# Side-chain substitutions in a nanobody against ZapA

The site on cell division protein ZapA from Peptoniphilus posed a problem of mixed chemistry. On this largely helical surface, methionines lay among aspartates, glutamates and lysines, so a binder had to cover nonpolar side chains while accommodating their charged neighbours.

Target sequence: MAKFKFRDNTLKLDIEDKVYNIDISNFEQSEKLLTIAKDAMEIGDKGNSEKTVETMLMMIQDAIDTILGNGATEEIFKDRKVNLLDLLDLLAYITEEITEFRSNKLERIYSVNRKNELAD

Starting nanobody (VHH) sequence: QVQLVETGGGLVQAGGSLRLSCAASGNTFNVKIYGWYRQAPGKQRELVAAIRKGGFAVYADSVQGRFTISRDNAKNAVYLQMNSLTPEDTAVYFCNALEKVNEETLEFEEYWGQGTQVTVSS

Backbone model:
């Protein structure tokens, strides 16, 4: 007899030996997080001529904390000076992991549907 | 909207201390970043210190260890404690706030106070 259990939709990220949980319970939520990450990377790439570098770094940190949880960048950077290159690397990692998590879920769904059609 | 009013400026002898205060009014619960900037005559405005809502702060190299920024979210206020002042600290000091417009994007509105004069005599 086959069984079904709902899967855990929490993405777990290990960043500097600490685990951060991202709840990707639906597609709309994941789109919001990816948009936040993309906007933050654009600030880092293009700059903002109206803001200081330090201010732009803090805006990027706010984006990461929105995705990972309050206090996350402080925890991650503890003894490390916050800098643009590290923030961009972290954003790229987060973006890649969210994107891959979504793709793996969609590929599994399509694979199951394809198997069901072939079994007919 | 956010409105900012600085107080605490004035004249002080070298080696002395001052504490600047900035009262924020209006819709302040989405202010994520407060900053203190300064502008000396003939110079560009520069960041002195900034602080995130969670308390993380950064400082200009020239003030590191002498100045301390803090915020009181319950009072909607930001402070700058300035110790070991030198004539090179003489400037107009401005309070700055970045309010997040939309939690789903990185859209910030920036607000400035009118500034308060700090003069450090030798």
């Amino acid at each position: 007899m086959a069984k079904f259990k709902f899967r855990d939709n929490t993405l777990k990220l290990d960043i500097e030996d600490k685990v951060y949980n991202i709840d990707i319970s639906n597609f709309e939520q994941s789109e919001k997080l990816l948009t936040i990450a993309k906007d933050a990377m654009e600030i880092g790439d293009k700059g903002n001529s109206e803001k200081t570098v330090e201010t732009m770094l803090m805006m990027i940190q706010d984006a990461i904390d929105t995705i990972l949880g309050n206090g996350a960048t402080e925890e991650i950077f503890k003894d490390r000076k916050v800098n643009l290159l590290d923030l961009l690397d972290l954003l790229a990692y987060i973006t890649e992991e969210i994107t891959e998590f979504r793709s793996n879920k969609l590929e599994r769904i399509y694979s199951v549907n394809r198997k069901n059609e072939l079994a007919d | 909207q956010v409105q900012l009013v600085e107080t605490g400026g004035g004249l002080v002898q070298a080696g002395g201390s001052l504490r600047l205060s900035c009262a924020a009014s209006g819709n302040t619960f989405n202010v994520k970043i407060y900053g203190w900037y300064r502008q000396a005559p003939g110079k560009q405005r520069e960041l002195v210190a900034a602080i995130r809502k969670g308390g993380f702060a950064v400082y200009a190299d020239s003030v590191q260890g002498r100045f301390t920024i803090s915020r009181d979210n319950a009072k909607n206020a930001v402070y700058l404690q300035m110790n070991s002042l030198t004539p090179e600290d003489t400037a107009v000091y401005f309070c700055n706030a970045l309010e997040k417009v939309n939690e789903e994007t990185l859209e910030f509105e920036e607000y400035w106070g009118q500034g308060t004069q700090v003069t450090v005599s030798s």

All structures were computed models, and effects on binding were predicted from them rather than measured. Each step was compared with the reference, the best design up to that point. Residues are numbered sequentially along each chain, not by an antibody scheme.

## Step 1: A50→K

In the nanobody's CDR2, A50 rested against target M58 and was replaced with lysine. The substitution was predicted to impair binding. K50 still met M58, but binder I33 lost target M59, and framework Y37 lost its hydrogen bond to target T55. The longer, charged side chain probably disturbed the fit of its neighbours.

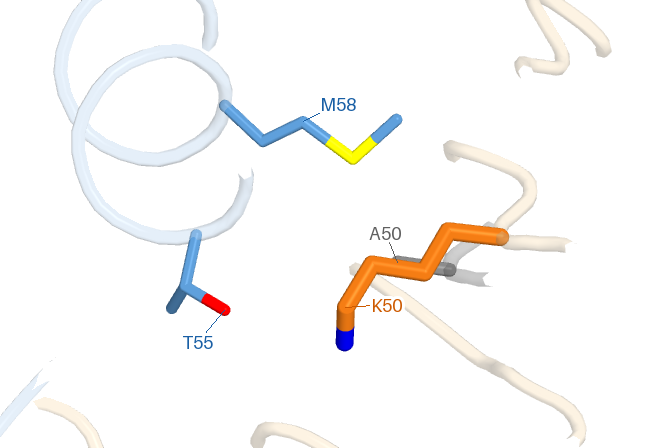
A50→K beside target T55 and M58, with the old side chain gray, the new one orange and target residues blue. Throughout, dashed lines are the polar contacts of just the one model drawn; some don't hold up in repeat predictions, and the text doesn't count them.

## Step 2: R52→T and F108→Y

R52 in CDR2 became threonine, and F108 in CDR3 became tyrosine. The arginine had contacted target M58 and Q61, formed a salt bridge with D65, and hydrogen-bonded to T73 and the Q61 backbone; the phenylalanine had covered target M59 and D62. The predicted effect was strongly negative. No reliable binding pose emerged, and the two contributions could not be separated.

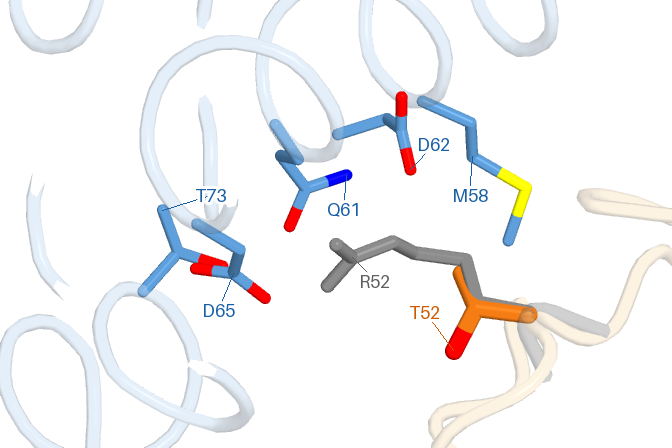
R52→T, laid onto the reference pose, with target M58, Q61, D62, D65 and T73.

## Step 3: R52→N

Binder R52, with its polar links to target Q61, D65 and T73, was next changed alone to asparagine. This was predicted to diminish binding. N52 retained only the contact with M58, presumably because a short, neutral amide could neither reach those partners nor offset the charge of D65.

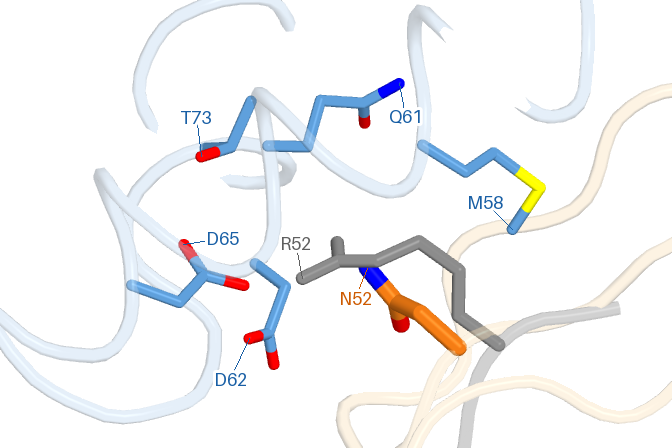
R52→N with target M58, Q61, D62, D65 and T73.

## Step 4: F56→P

Proline replaced F56, a CDR2 residue lying against target E74 and V82. The change was predicted to be harmless, though it offered no gain and was not kept. P56 only grazed target M58, which suggested that the aromatic ring's contacts contributed little.

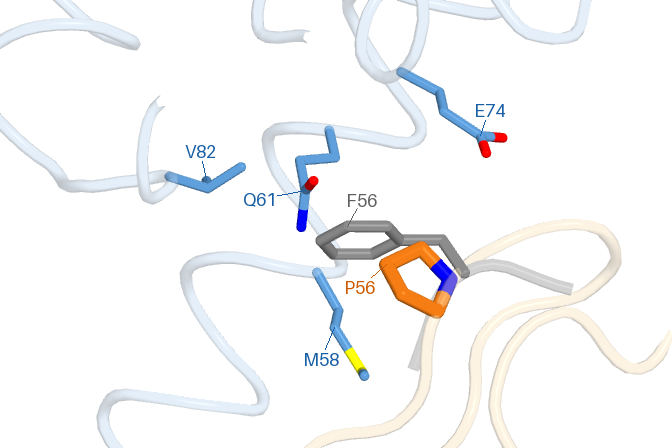
F56→P with target M58, Q61, E74 and V82.

## Step 5: L98→F and F108→H

Two CDR3 residues changed together: L98, which touched target K51 and M59, to phenylalanine, and F108, which touched M59 and D62, to histidine. The pair was predicted to be very harmful. The complex could not be modelled with confidence. Added bulk and polarity around M59 may have spoiled the packing, but neither substitution was tested alone.

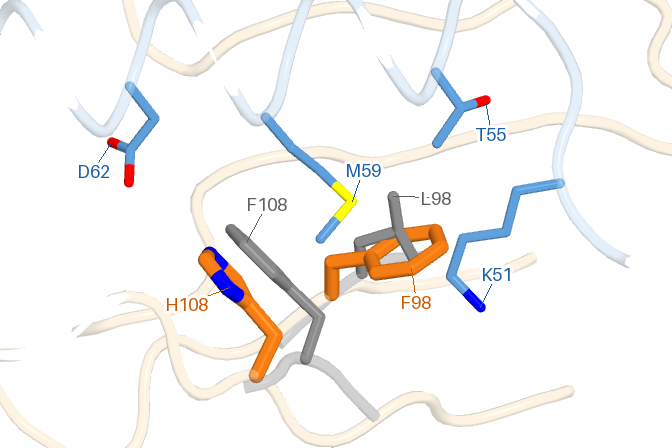
L98→F and F108→H with target K51, T55, M59 and D62.

## Step 6: F108→P

Binder F108 alone was exchanged for proline, removing the ring that lay over target M59 and D62. Binding was predicted to be severely impaired. With no dependable pose, the cause remained uncertain: the lost aromatic surface, proline's constraint on the loop backbone, or both could have been responsible.

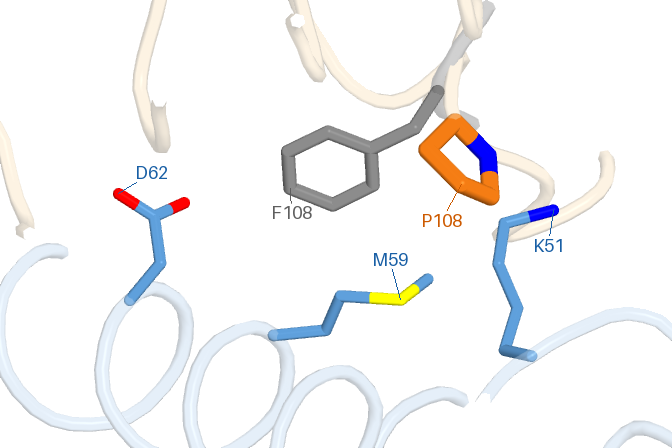
F108→P, laid onto the reference pose, with target K51, M59 and D62.

## Step 7: T105→R

T105 in CDR3, which had no consistent contact with the target, became arginine. This was predicted to boost binding, and the variant became the reference. R105 lay against target T35 and formed a salt bridge with D39, while the backbone of binder L106 gained a hydrogen bond to the same aspartate. The long cation apparently reached a carboxylate that threonine could not, and may have steadied the loop.

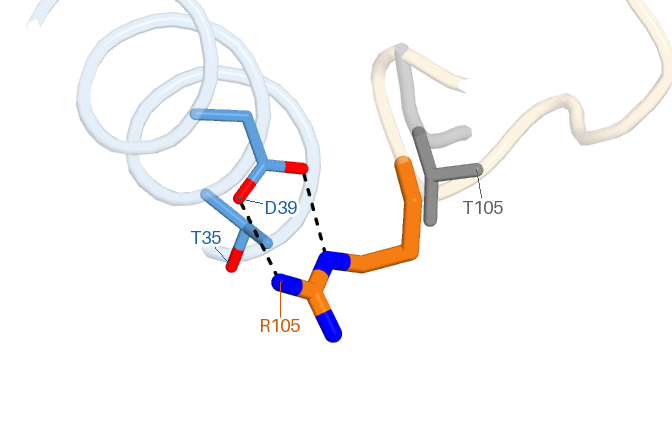
T105→R with target T35 and D39.

## Step 8: G54→T

Threonine replaced G54 of CDR2, which had only brushed target E74. The predicted effect was positive, and the substitution was carried forward with R105. T54 both hydrogen-bonded to E74 and packed against it, so its hydroxyl and methyl groups probably turned a marginal contact into a useful one.

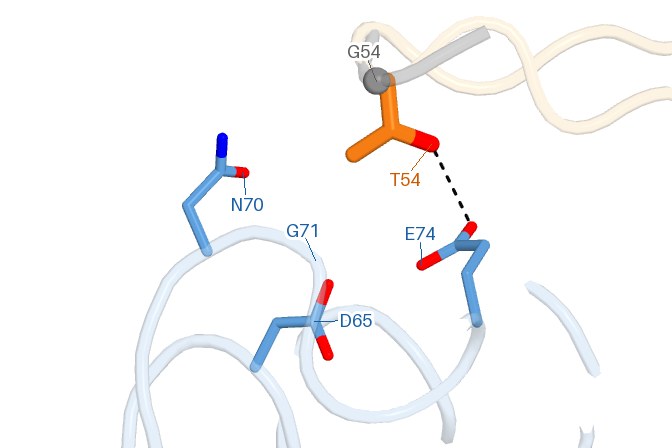
G54→T with target D65, N70, G71 and E74.

## Step 9: I33→R and L106→R

Arginine replaced both I33 in CDR1, which sat on target M58 and M59, and L106 in CDR3, which nestled among target D39, A40, I43 and A63. Together they were predicted to diminish binding greatly. The nanobody shifted: R33 scarcely reached target E54, while R106 kept A63 and bonded to D62 and T66. Binder Y37 moved from target T55 to T52 and E54, and binder A50 and R52 lost packing on M58 and Q61, respectively. The new polar bonds seemingly could not repay the lost hydrophobic fit, although each arginine's share was unknown.

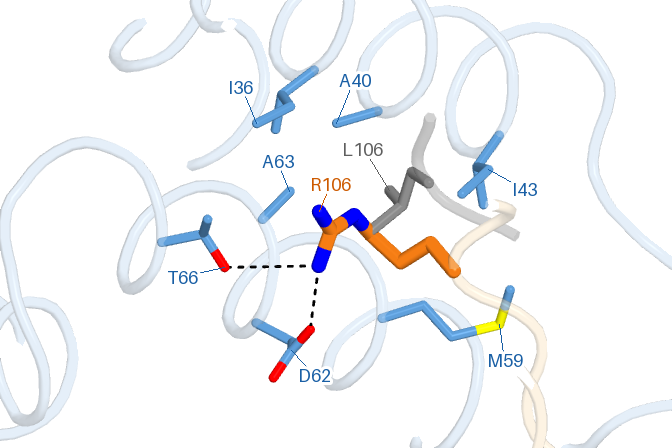
L106→R with target I36, A40, I43, M59, D62, A63 and T66.

## Step 10: T54→S

Binder T54, the hydrogen-bonding partner of target E74, was trimmed to serine. The substitution was predicted to be harmful. S54 hardly touched E74, binder I33 lost target M59, and binder F56 lost contacts it had by then made with M58 and Q61, although binder L98 gained target T55. A hydroxyl alone appeared insufficient; threonine's methyl group may have oriented it and supplied packing.

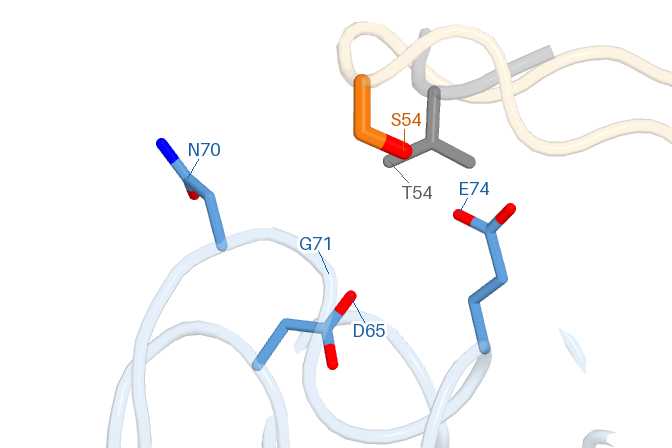
T54→S with target D65, N70, G71 and E74.

## Step 11: F56→M and F108→I

Binder F56, then against target M58, Q61 and E74, became methionine, while F108, on M59 and D62, became isoleucine. The combination was predicted to impair binding markedly. M56 kept only E74, and I108 only M59. Some packing was gained and some lost elsewhere, and a salt bridge that binder R52 had acquired with E74 disappeared. Since position 56 had tolerated proline, the loss of F108 was the likelier cause, though this step did not isolate it.

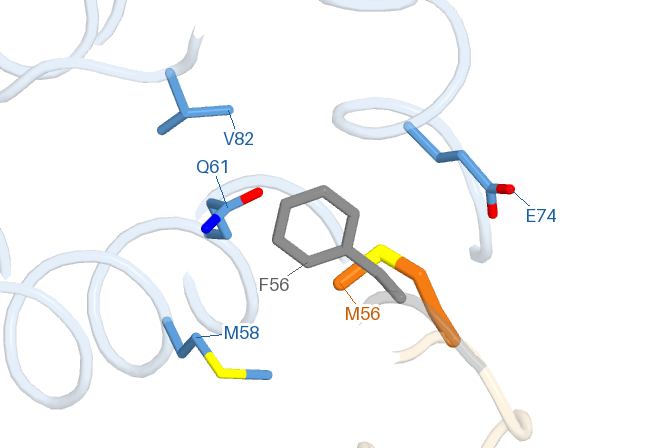
F56→M with target M58, Q61, E74 and V82.

## Step 12: I33→V

Valine shortened binder I33, which spanned target M58 and M59, by one carbon. The predicted effect was negative. V33 reached only M58; binder R52 and F56 lost their packing on that methionine, and F56 also left Q61, while binder L98 gained target T55. Isoleucine's extra length probably mattered for covering both methionines.

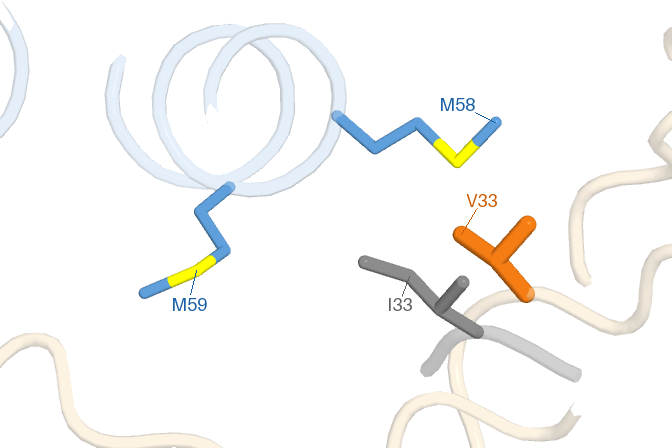
I33→V with target M58 and M59.

## Step 13: E103→Q

E103 in CDR3, in glancing contact with target K32 and I36, was neutralized to glutamine. Binding was predicted to be essentially unchanged, and the reference stood. Q103 merely skimmed I36, consistent with a peripheral position whose charge mattered little.

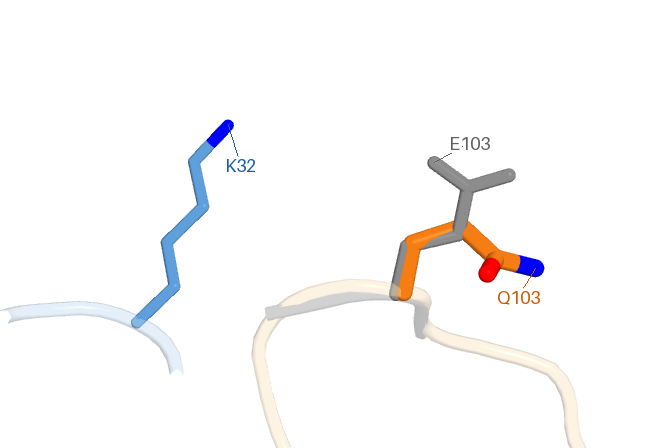
E103→Q with target K32.

## Step 14: T54→D and R105→G

Binder T54, bonded to target E74, became aspartate, and binder R105, which engaged T35 and D39, became glycine. This pair was predicted to be highly harmful. D54 placed a negative charge near target D65 and E74, and G105 made no lasting contact. Among other changes, binder R52 lost its salt bridge to E74. Charge repulsion and the missing bridge to D39 plausibly both contributed.

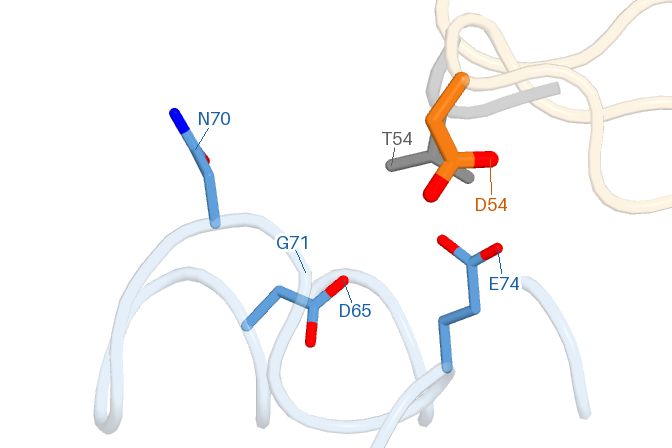
T54→D with target D65, N70, G71 and E74.

## Step 15: K32→R and K100→R

Two binder lysines became arginines: K32 in CDR1, which leaned on target D62, and K100 in CDR3, which formed a salt bridge with D62 and a hydrogen bond with T66. The substitutions were predicted to improve binding, and both entered the reference. R100 preserved the lysine's interactions, while R32 added a salt bridge to D62. The broad guanidinium groups may have engaged this carboxylate better, but the gain could be assigned only to the pair.

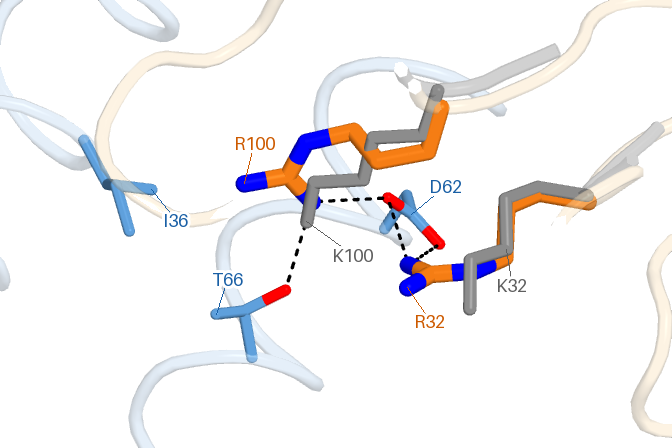
K100→R and K32→R with target I36, D62 and T66.

## Step 16: R52→K

Lysine replaced binder R52, which contacted target M58, hydrogen-bonded to Q61 and T73, and paired with D65 and E74. The predicted effect was neutral, so arginine was retained. K52 reached the same partners and kept both salt bridges. Set beside the asparagine variant, this suggested that length and positive charge mattered more here than the guanidinium group itself.

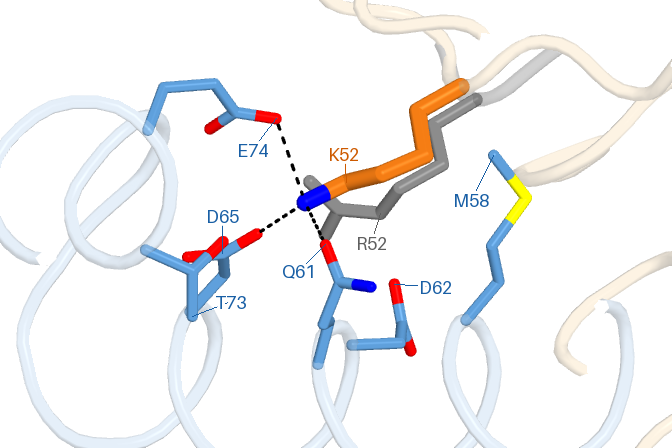
R52→K with target M58, Q61, D62, D65, T73 and E74.

## The design combining K32→R, G54→T, K100→R and T105→R

The best design was the reference established in step 15. Its interface was modelled with confidence, and its substitutions together were predicted to improve binding greatly over the starting nanobody.

Final sequence: QVQLVETGGGLVQAGGSLRLSCAASGNTFNVRIYGWYRQAPGKQRELVAAIRKTGFAVYADSVQGRFTISRDNAKNAVYLQMNSLTPEDTAVYFCNALERVNEERLEFEEYWGQGTQVTVSS

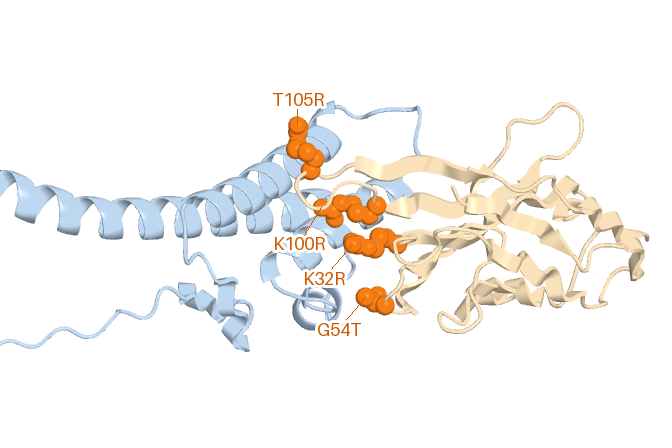
The final complex, with the target pale blue, the binder pale orange and the side chains that differ from the start as orange spheres.

## What the predictions favored at this site

The predictions favored a closely fitted nonpolar centre over target M58 and M59, with isoleucine at binder position 33, a small alanine at 50 and phenylalanine at 108. Every variant lacking F108 fared much worse, although only proline was tried alone. Leucines at binder positions 98 and 106 also seemed worth keeping, on the weaker evidence of paired substitutions.

Around that centre, the target's carboxylates were best met by long cations: arginine or lysine at binder position 52 for D65 and E74, arginines at 32 and 100 together for D62, and arginine at 105 for D39. Threonine at 54 suited target E74 better than glycine or serine did, whereas binder positions 56 and 103 each tolerated the single substitution tried. The models argued against putting charge into the nonpolar contacts, shortening the side chains at 33 or 54, using a short neutral residue at 52 and, more tentatively, placing an acid beside target D65 and E74.